Minibinder replacements against a bacterial integron gene cassette protein

Target, an integron gene cassette protein: MLHNNKSKTRKHMDPIQEYVSSVMKHAKLADLPDDLRSGIQDQLTVLAYRRIGVLVVTELGEKNSGEFMQLIERNPAEMDHVAINEFLTKHIDRFDVKLQEALGSLAADFIQKLHGAVR

Starting design, a 92-residue minibinder: MEKILKVIKDLLSVDSWKEILKEISEKNKDSSSKTRRRLYKILLYFFFRLFGGGSEHTEYFNKLVEDEDISEEEMIKKFLEHLEKLEEELLS

Backbone model:
Amino acid sequence: MLHNNKSKTRKHMDPIQEYVSSVMKHAKLADLPDDLRSGIQDQLTVLAYRRIGVLVVTELGEKNSGEFMQLIERNPAEMDHVAINEFLTKHIDRFDVKLQEALGSLAADFIQKLHGAVR
Amino acid sequence: MEKILKVIKDLLSVDSWKEILKEISEKNKDSSSKTRRRLYKILLYFFFRLFGGGSEHTEYFNKLVEDEDISEEEMIKKFLEHLEKLEEELLS
Repeated sequence: MLHNNKSKTRKHMDPIQEYVSSVMKHAKLADLPDDLRSGIQDQLTVLAYRRIGVLVVTELGEKNSGEFMQLIERNPAEMDHVAINEFLTKHIDRFDVKLQEALGSLAADFIQKLHGAVR
Repeated sequence: MEKILKVIKDLLSVDSWKEILKEISEKNKDSSSKTRRRLYKILLYFFFRLFGGGSEHTEYFNKLVEDEDISEEEMIKKFLEHLEKLEEELLS
């Protein structure tokens, strides 16, 4: 259980896993069998990162996207969450708010679709 | 159970990707093609880091985006075609 031993260090924790866990609880899916629950969490993680990617692409602009590409190519095998978060916070105006809005919108979309076609 | 999987499939669908790529292309239409291709690579970086699909799909998409010999329109077409195959293979 390598993840449990290192999750106590907030600066090294992947905040997307915390977000996905919260979505599972609000959707009342936390009590599902482990294999099914883990699969749904993986797919929500993919959706979350897609929403983040869209936000990043939309907000960085031409100049900052070049610098960001150099950053992510430095560590192609492993995502450096601290360095990426620091870069995006520095170069995207109100990144923390925009991130919360993008992920909040994803959570709302997921929960609304689970409850059927409303609207 | 099946309802949950259907919701996830709908959110990951080729139609959802088509809307995303159209928006990125239109918002950046005044930029160079090189700049737009860089933005597509950044999007793929986030998408494939946690998606369990194996390195084969990641390599295909990266090669596709970097291919200087194809137009951006053809790149997007091939991207969507490959996503459709992936969706058929991974989502029942």

The site was a largely helical, hydrophobic surface. The binder's first helix lay against target Ile40, Leu47 and Phe110, its second helix met target Arg50 and Val54, and its third ran across target Gly53, Val57, Phe68 and Met69. Every structure and outcome here reflects a prediction of the interface, and none was measured in a laboratory.

Carrying Y45M and L50I, both in the third helix, the binder was predicted to bind about as well as the starting design. Binder Tyr45 had rested against target Ile72, Met79 and Ile84, while methionine kept only Ile72. Binder Ile50 added target Val46 and Tyr49 to the existing Thr45 contact. Losses and gains may have cancelled, and the start remained the working design.

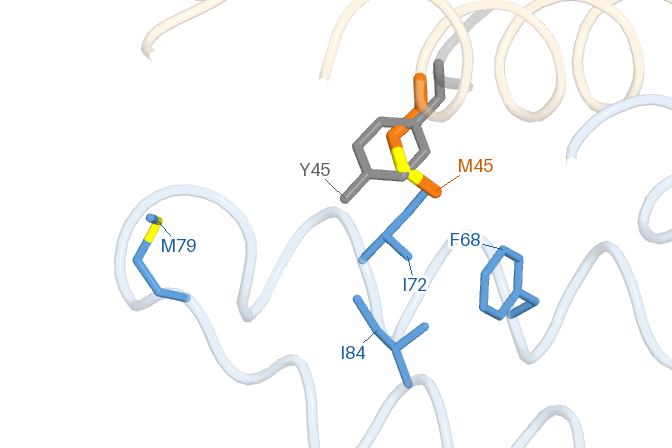
Y45M beside target Phe68, Ile72, Met79 and Ile84, with the old side chain gray, the new one orange and target residues blue. Each close-up shows one of several predicted models, with close polar atoms joined by dashes; the text counts only contacts that most of the models share.

Given L43I and Y45Q, the model expected greatly diminished binding. Binder Leu43 had covered target Gly53 and Val54, but the mutant could not be placed reliably, so its contacts were unknown. A beta-branched side chain might fit poorly there, and polar glutamine might be a poor substitute for the Tyr45 ring on a hydrophobic patch. Neither replacement was kept.

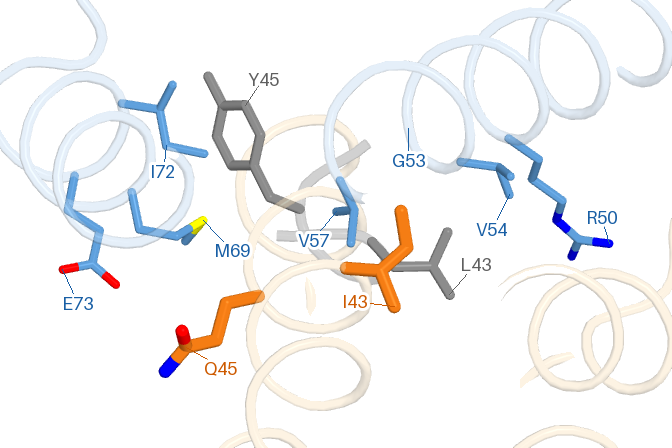
L43I and Y45Q with target Gly53, Val54, Val57, Met69 and Ile72.

With K3L, in the first helix, predicted binding stayed put. Binder Lys3 had no consistent partner, and leucine reached target Ala117. This small contact at the rim apparently added little, so lysine stayed.

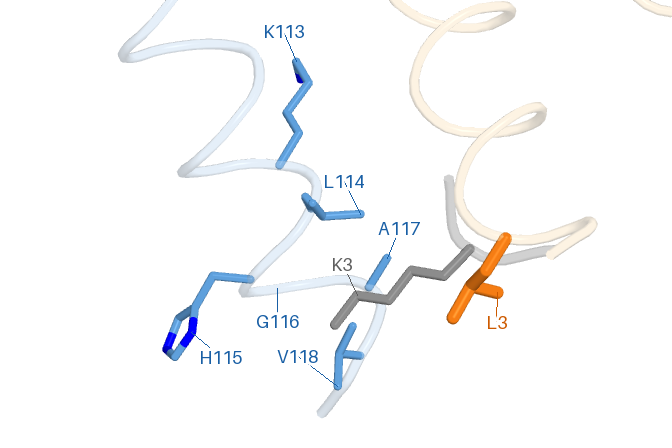
K3L near target Leu114, Ala117 and Val118.

As a result of I8L and D15E, predicted affinity rose, and this mutant became the working design. In the first helix, binder Leu8 kept isoleucine's contacts with target Ile40 and Gln43 and also reached Leu44 and Phe110. Binder Leu12 picked up target Val46, while position 15, in the second helix, had no regular partner before or after. Leucine, branching farther from the backbone, plausibly filled the hydrophobic surface better, although it was not tested alone.

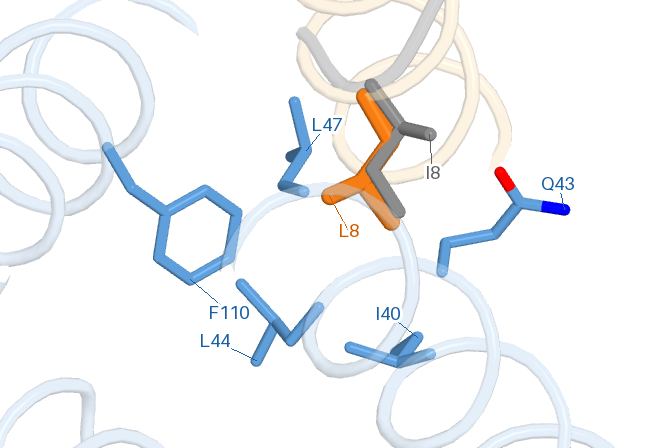
I8L among target Ile40, Gln43, Leu44, Leu47 and Phe110.

The mutant with M1F and K3L was predicted to bind less strongly than the working design and was dropped. At the binder's N-terminus, phenylalanine met target Leu36 just as methionine had. Binder Leu3 added target Val118 to the Ala117 contact that lysine now made. The contacts did not explain the decline, though the earlier neutrality of K3L cast some suspicion on M1F.

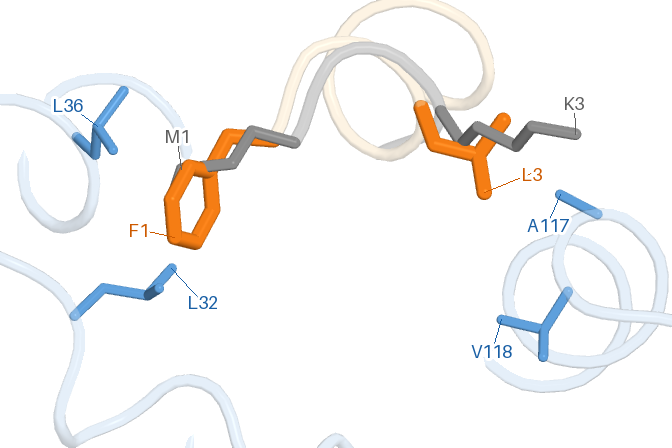
M1F and K3L with target Leu32, Leu36, Ala117 and Val118.

Predicted binding under R38Y and F47Y, both in the third helix, was impaired, and neither was retained. Binder Arg38 had hydrogen-bonded to target Ser65 and lain along Gly66 and Met69. Tyrosine kept the latter contacts but lost Ser65. Binder Tyr47 stayed on target Val46 and also touched Arg50. The missing hydrogen bond was a plausible cost, but the added hydroxyl at position 47 could also have contributed.

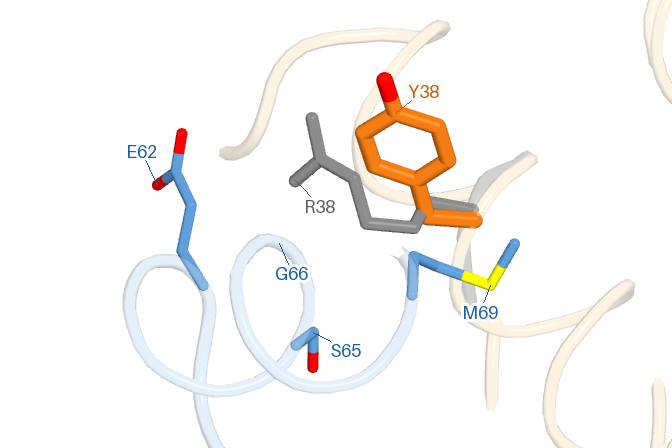
R38Y beside target Glu62, Ser65, Gly66 and Met69.

Carrying T58Y, the binder formed a stronger predicted interaction and became the working design. Neither threonine nor tyrosine at this position in the fourth helix made lasting contact with the target, so the contacts offered no explanation. An effect on the binder's own fold was possible.

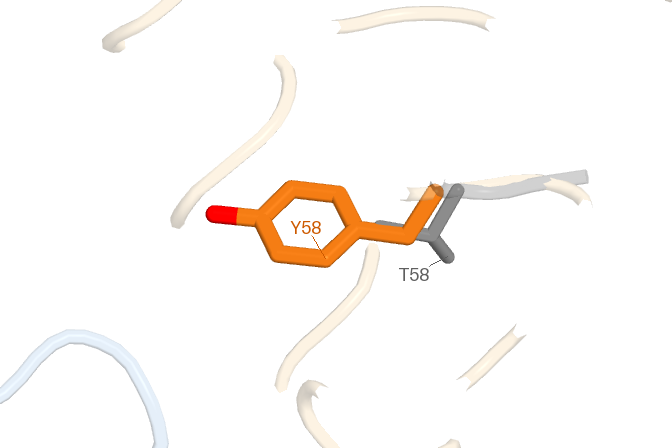
T58Y, with no target residue close enough to be drawn.

Given K3E, the model expected essentially unaltered binding. Binder Lys3 only grazed target Ala117, and glutamate settled against it. Reversing the charge at this edge seemed to matter little, and the working design was unchanged.

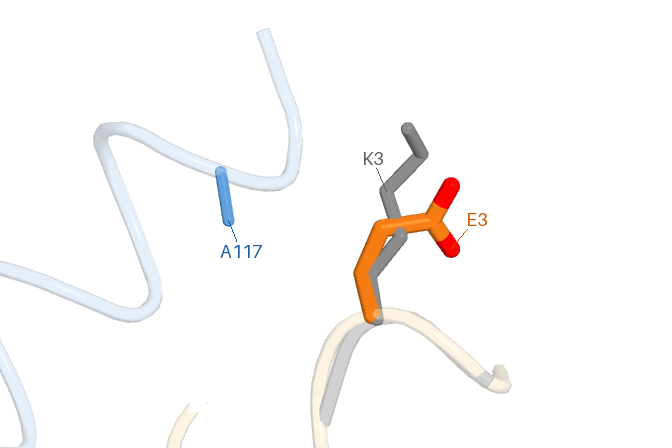
K3E next to target Ala117.

With K3E and L12F together, predicted binding went down, and the mutant was set aside. Binder Glu3 again met target Ala117. In the first helix, binder Phe12 kept leucine's contacts with target Val46 and Leu47 and added Gln43. Target Arg50 exchanged its hydrogen bonds to the binder's Leu11 backbone and Ser16 for bonds to the backbone of Phe12 and Glu15, and lost touch with binder Phe47. Binder Glu15 also formed a salt bridge with target Arg51. Since K3E alone was neutral, the larger ring was the likely cause, perhaps by disturbing the arrangement around Arg50.

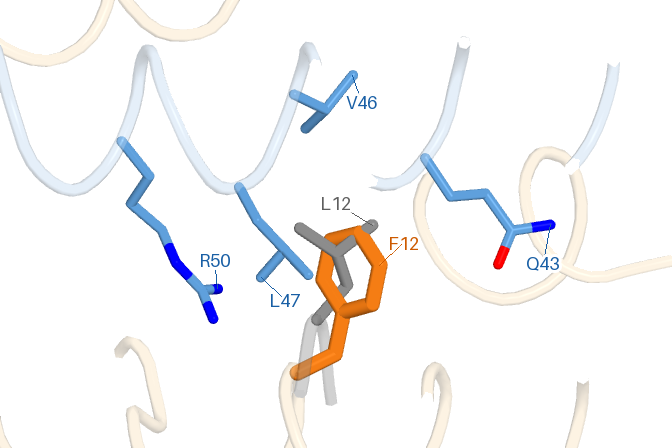
L12F with target Gln43, Val46, Leu47 and Arg50.

As a result of L5F and L8E, predicted affinity was lost, so both were discarded. Binder Phe5 reached target Leu36, where leucine had made no regular contact. Binder Glu8 kept target Ile40 and Gln43 but gave up Leu44 and Phe110, and binder Ile4 lost target Leu29. A carboxylate on this hydrophobic surface was the more likely liability, though the replacements were not separated.

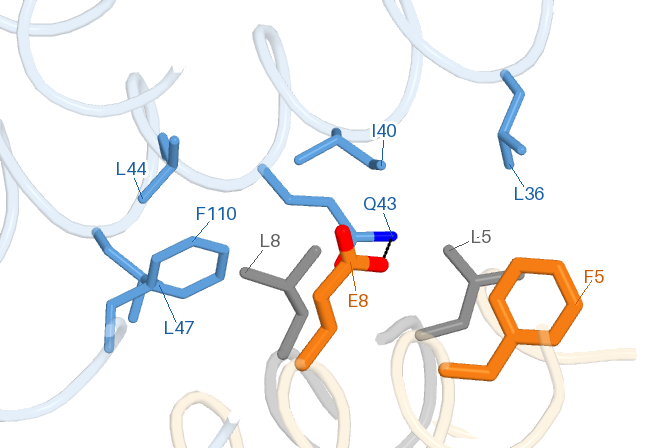
L5F and L8E with target Leu36, Ile40, Gln43, Leu44 and Phe110.

The mutant with L50G and L91F was predicted to bind more strongly, and it became the working design. Binder Leu50 had leaned on target Thr45 and Val46, whereas glycine only skimmed these and Tyr49. In the fifth helix, binder Phe91 made firm contact with target Gln43, which leucine had only brushed. The ring's broader surface or reduced crowding at position 50 could have helped, and neither could be credited alone.

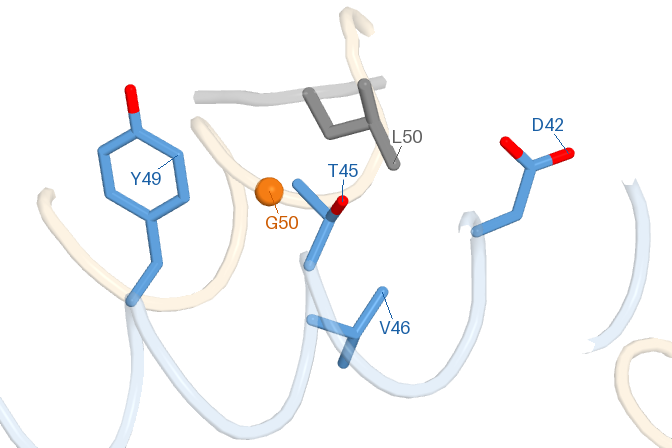
L50G near target Asp42, Thr45, Val46 and Tyr49.

Predicted binding under I20S was severely impaired. In the second helix, binder Ile20 had sat against target Arg50 and Val54. Serine scarcely reached Val54, and binder Phe51 also lost target Val46. A small polar side chain probably left this hydrophobic spot unfilled, so isoleucine stayed.

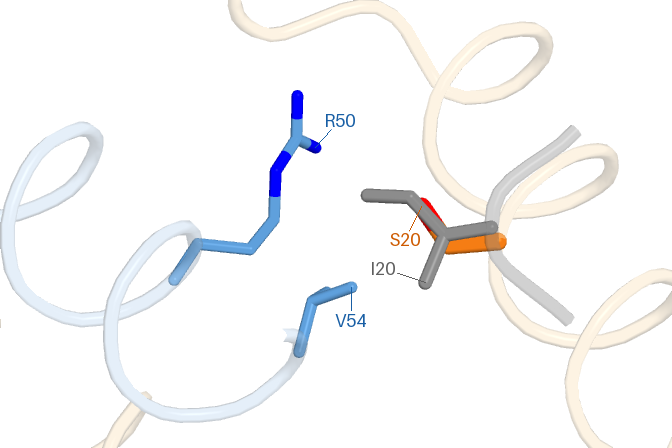
I20S beside target Arg50 and Val54.

Carrying W17L and R49G, the binder formed a far weaker predicted interaction, and neither was kept. In the second helix, binder Trp17 had lain against target Arg50, which leucine hardly touched. In the third, binder Arg49 had covered target Tyr49 and Met79, leaving only a faint Met79 contact as glycine. The hydrogen bond from the binder's Leu11 backbone to target Arg50 also disappeared. Both replacements removed substantial surface, and either could have driven the fall.

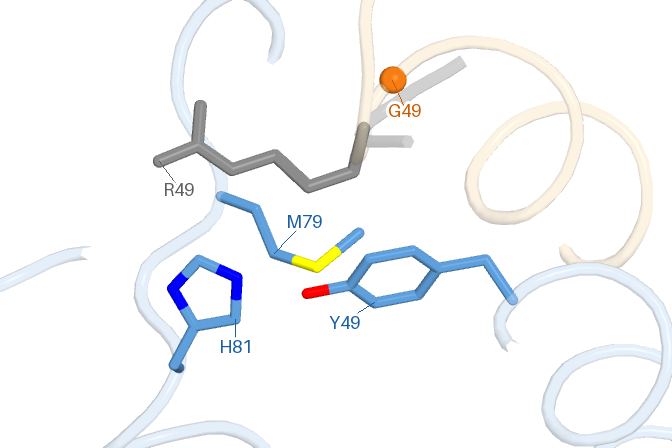
R49G with target Tyr49, Met79 and His81.

Given L11V and F46W, the model expected sharply diminished binding, and the mutant was dropped. In the first helix, binder Val11 kept target Leu47 but lost leucine's contacts with Phe110 and Lys113 and its backbone hydrogen bond to Arg50. In the third helix, binder Trp46 kept phenylalanine's contacts with target Ile52, Gly53, Val56 and Phe68 and added Tyr49, Ile84 and Leu88. Valine may have been too short, tryptophan too bulky, or both.

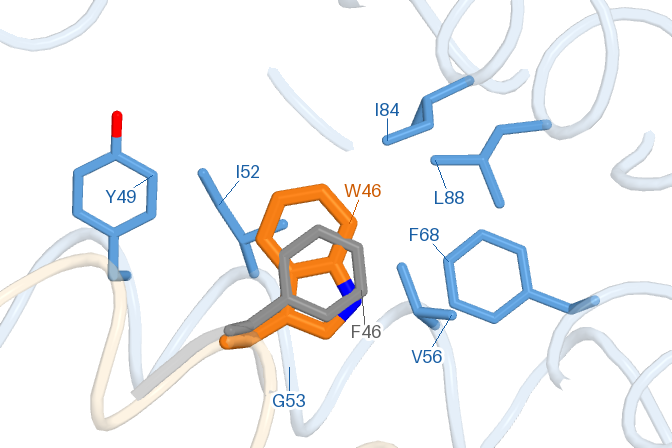
F46W among target Tyr49, Ile52, Gly53, Val56, Phe68, Ile84 and Leu88.

With D10E, in the first helix, predicted binding held steady. Binder Asp10 had no stable partner, while the longer glutamate touched target Lys113 without forming a salt bridge. This peripheral contact seemed to be worth little and was not carried forward.

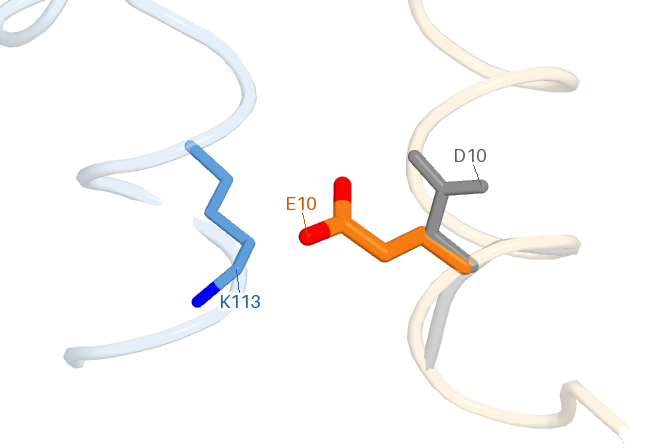
D10E next to target Lys113.

As a result of F46A, much of the predicted affinity was lost, and phenylalanine was retained. The binder's ring had filled the space lined by target Ile52, Gly53, Val56 and Phe68, whereas alanine only grazed Tyr49 and Gly53. Binder Tyr45 also lost target Ile84, and binder Arg49 lost target Tyr49. The ring appeared to anchor this part of the third helix.

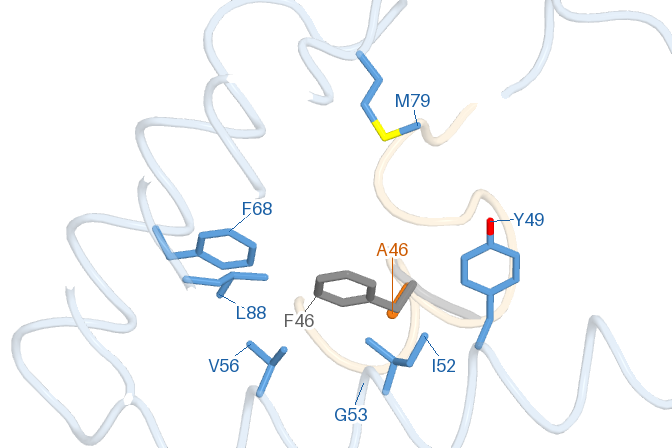
F46A with target Tyr49, Ile52, Gly53, Val56 and Phe68.

The K3E mutant, made now from the newer working design, was predicted to bind about as strongly as its parent. Binder Lys3 lightly touched target Leu114 and Val118, and glutamate moved onto Ala117. The position again seemed tolerant, and lysine stayed.

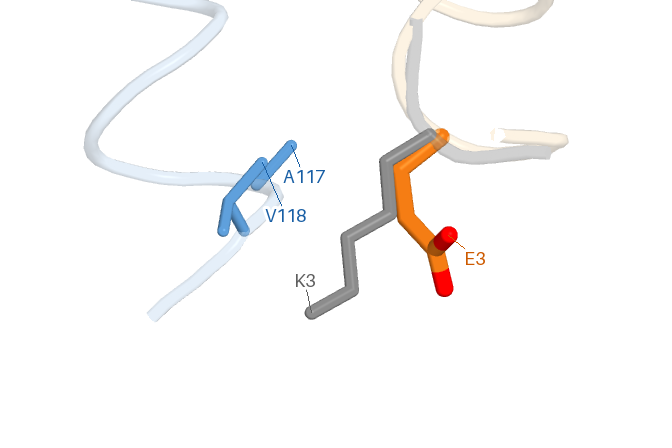
K3E near target Ala117 and Val118.

The best design overall carried I8L, D15E, L50G, T58Y and L91F. It was predicted to bind far better than the start, with a confidently modelled interface.

Its sequence: MEKILKVLKDLLSVESWKEILKEISEKNKDSSSKTRRRLYKILLYFFFRGFGGGSEHYEYFNKLVEDEDISEEEMIKKFLEHLEKLEEELFS

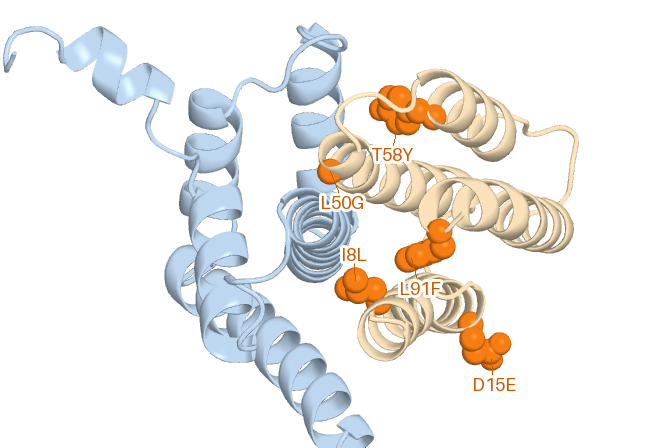
The final complex, with the target pale blue, the binder pale orange and side chains that differ from the start as orange spheres.

The predictions favored well-fitted hydrophobic side chains at the core of this site. The clearest cases were binder Phe46, against target Ile52, Gly53, Val56 and Phe68, and binder Ile20, against target Arg50 and Val54. Evidence from paired replacements also favored leucine at binder positions 8, 11 and 12, along target Ile40, Leu44, Leu47 and Phe110. Target Arg50 appeared best served by hydrogen bonds from the binder's Leu11 backbone and Ser16, with Trp17 alongside. Binder Arg38, Leu43, Tyr45 and Arg49 were worth keeping, though none was tested alone. Gly50 with Phe91 was favored as a pair, and Tyr58 helped without touching the target.

The predictions argued against shrinking binder positions 20 or 46 and, less directly, against a charge at 8 or a ring at 12. Extra contacts were no guarantee of improvement, and those made at the rim by binder positions 3 and 10 brought no predicted gain.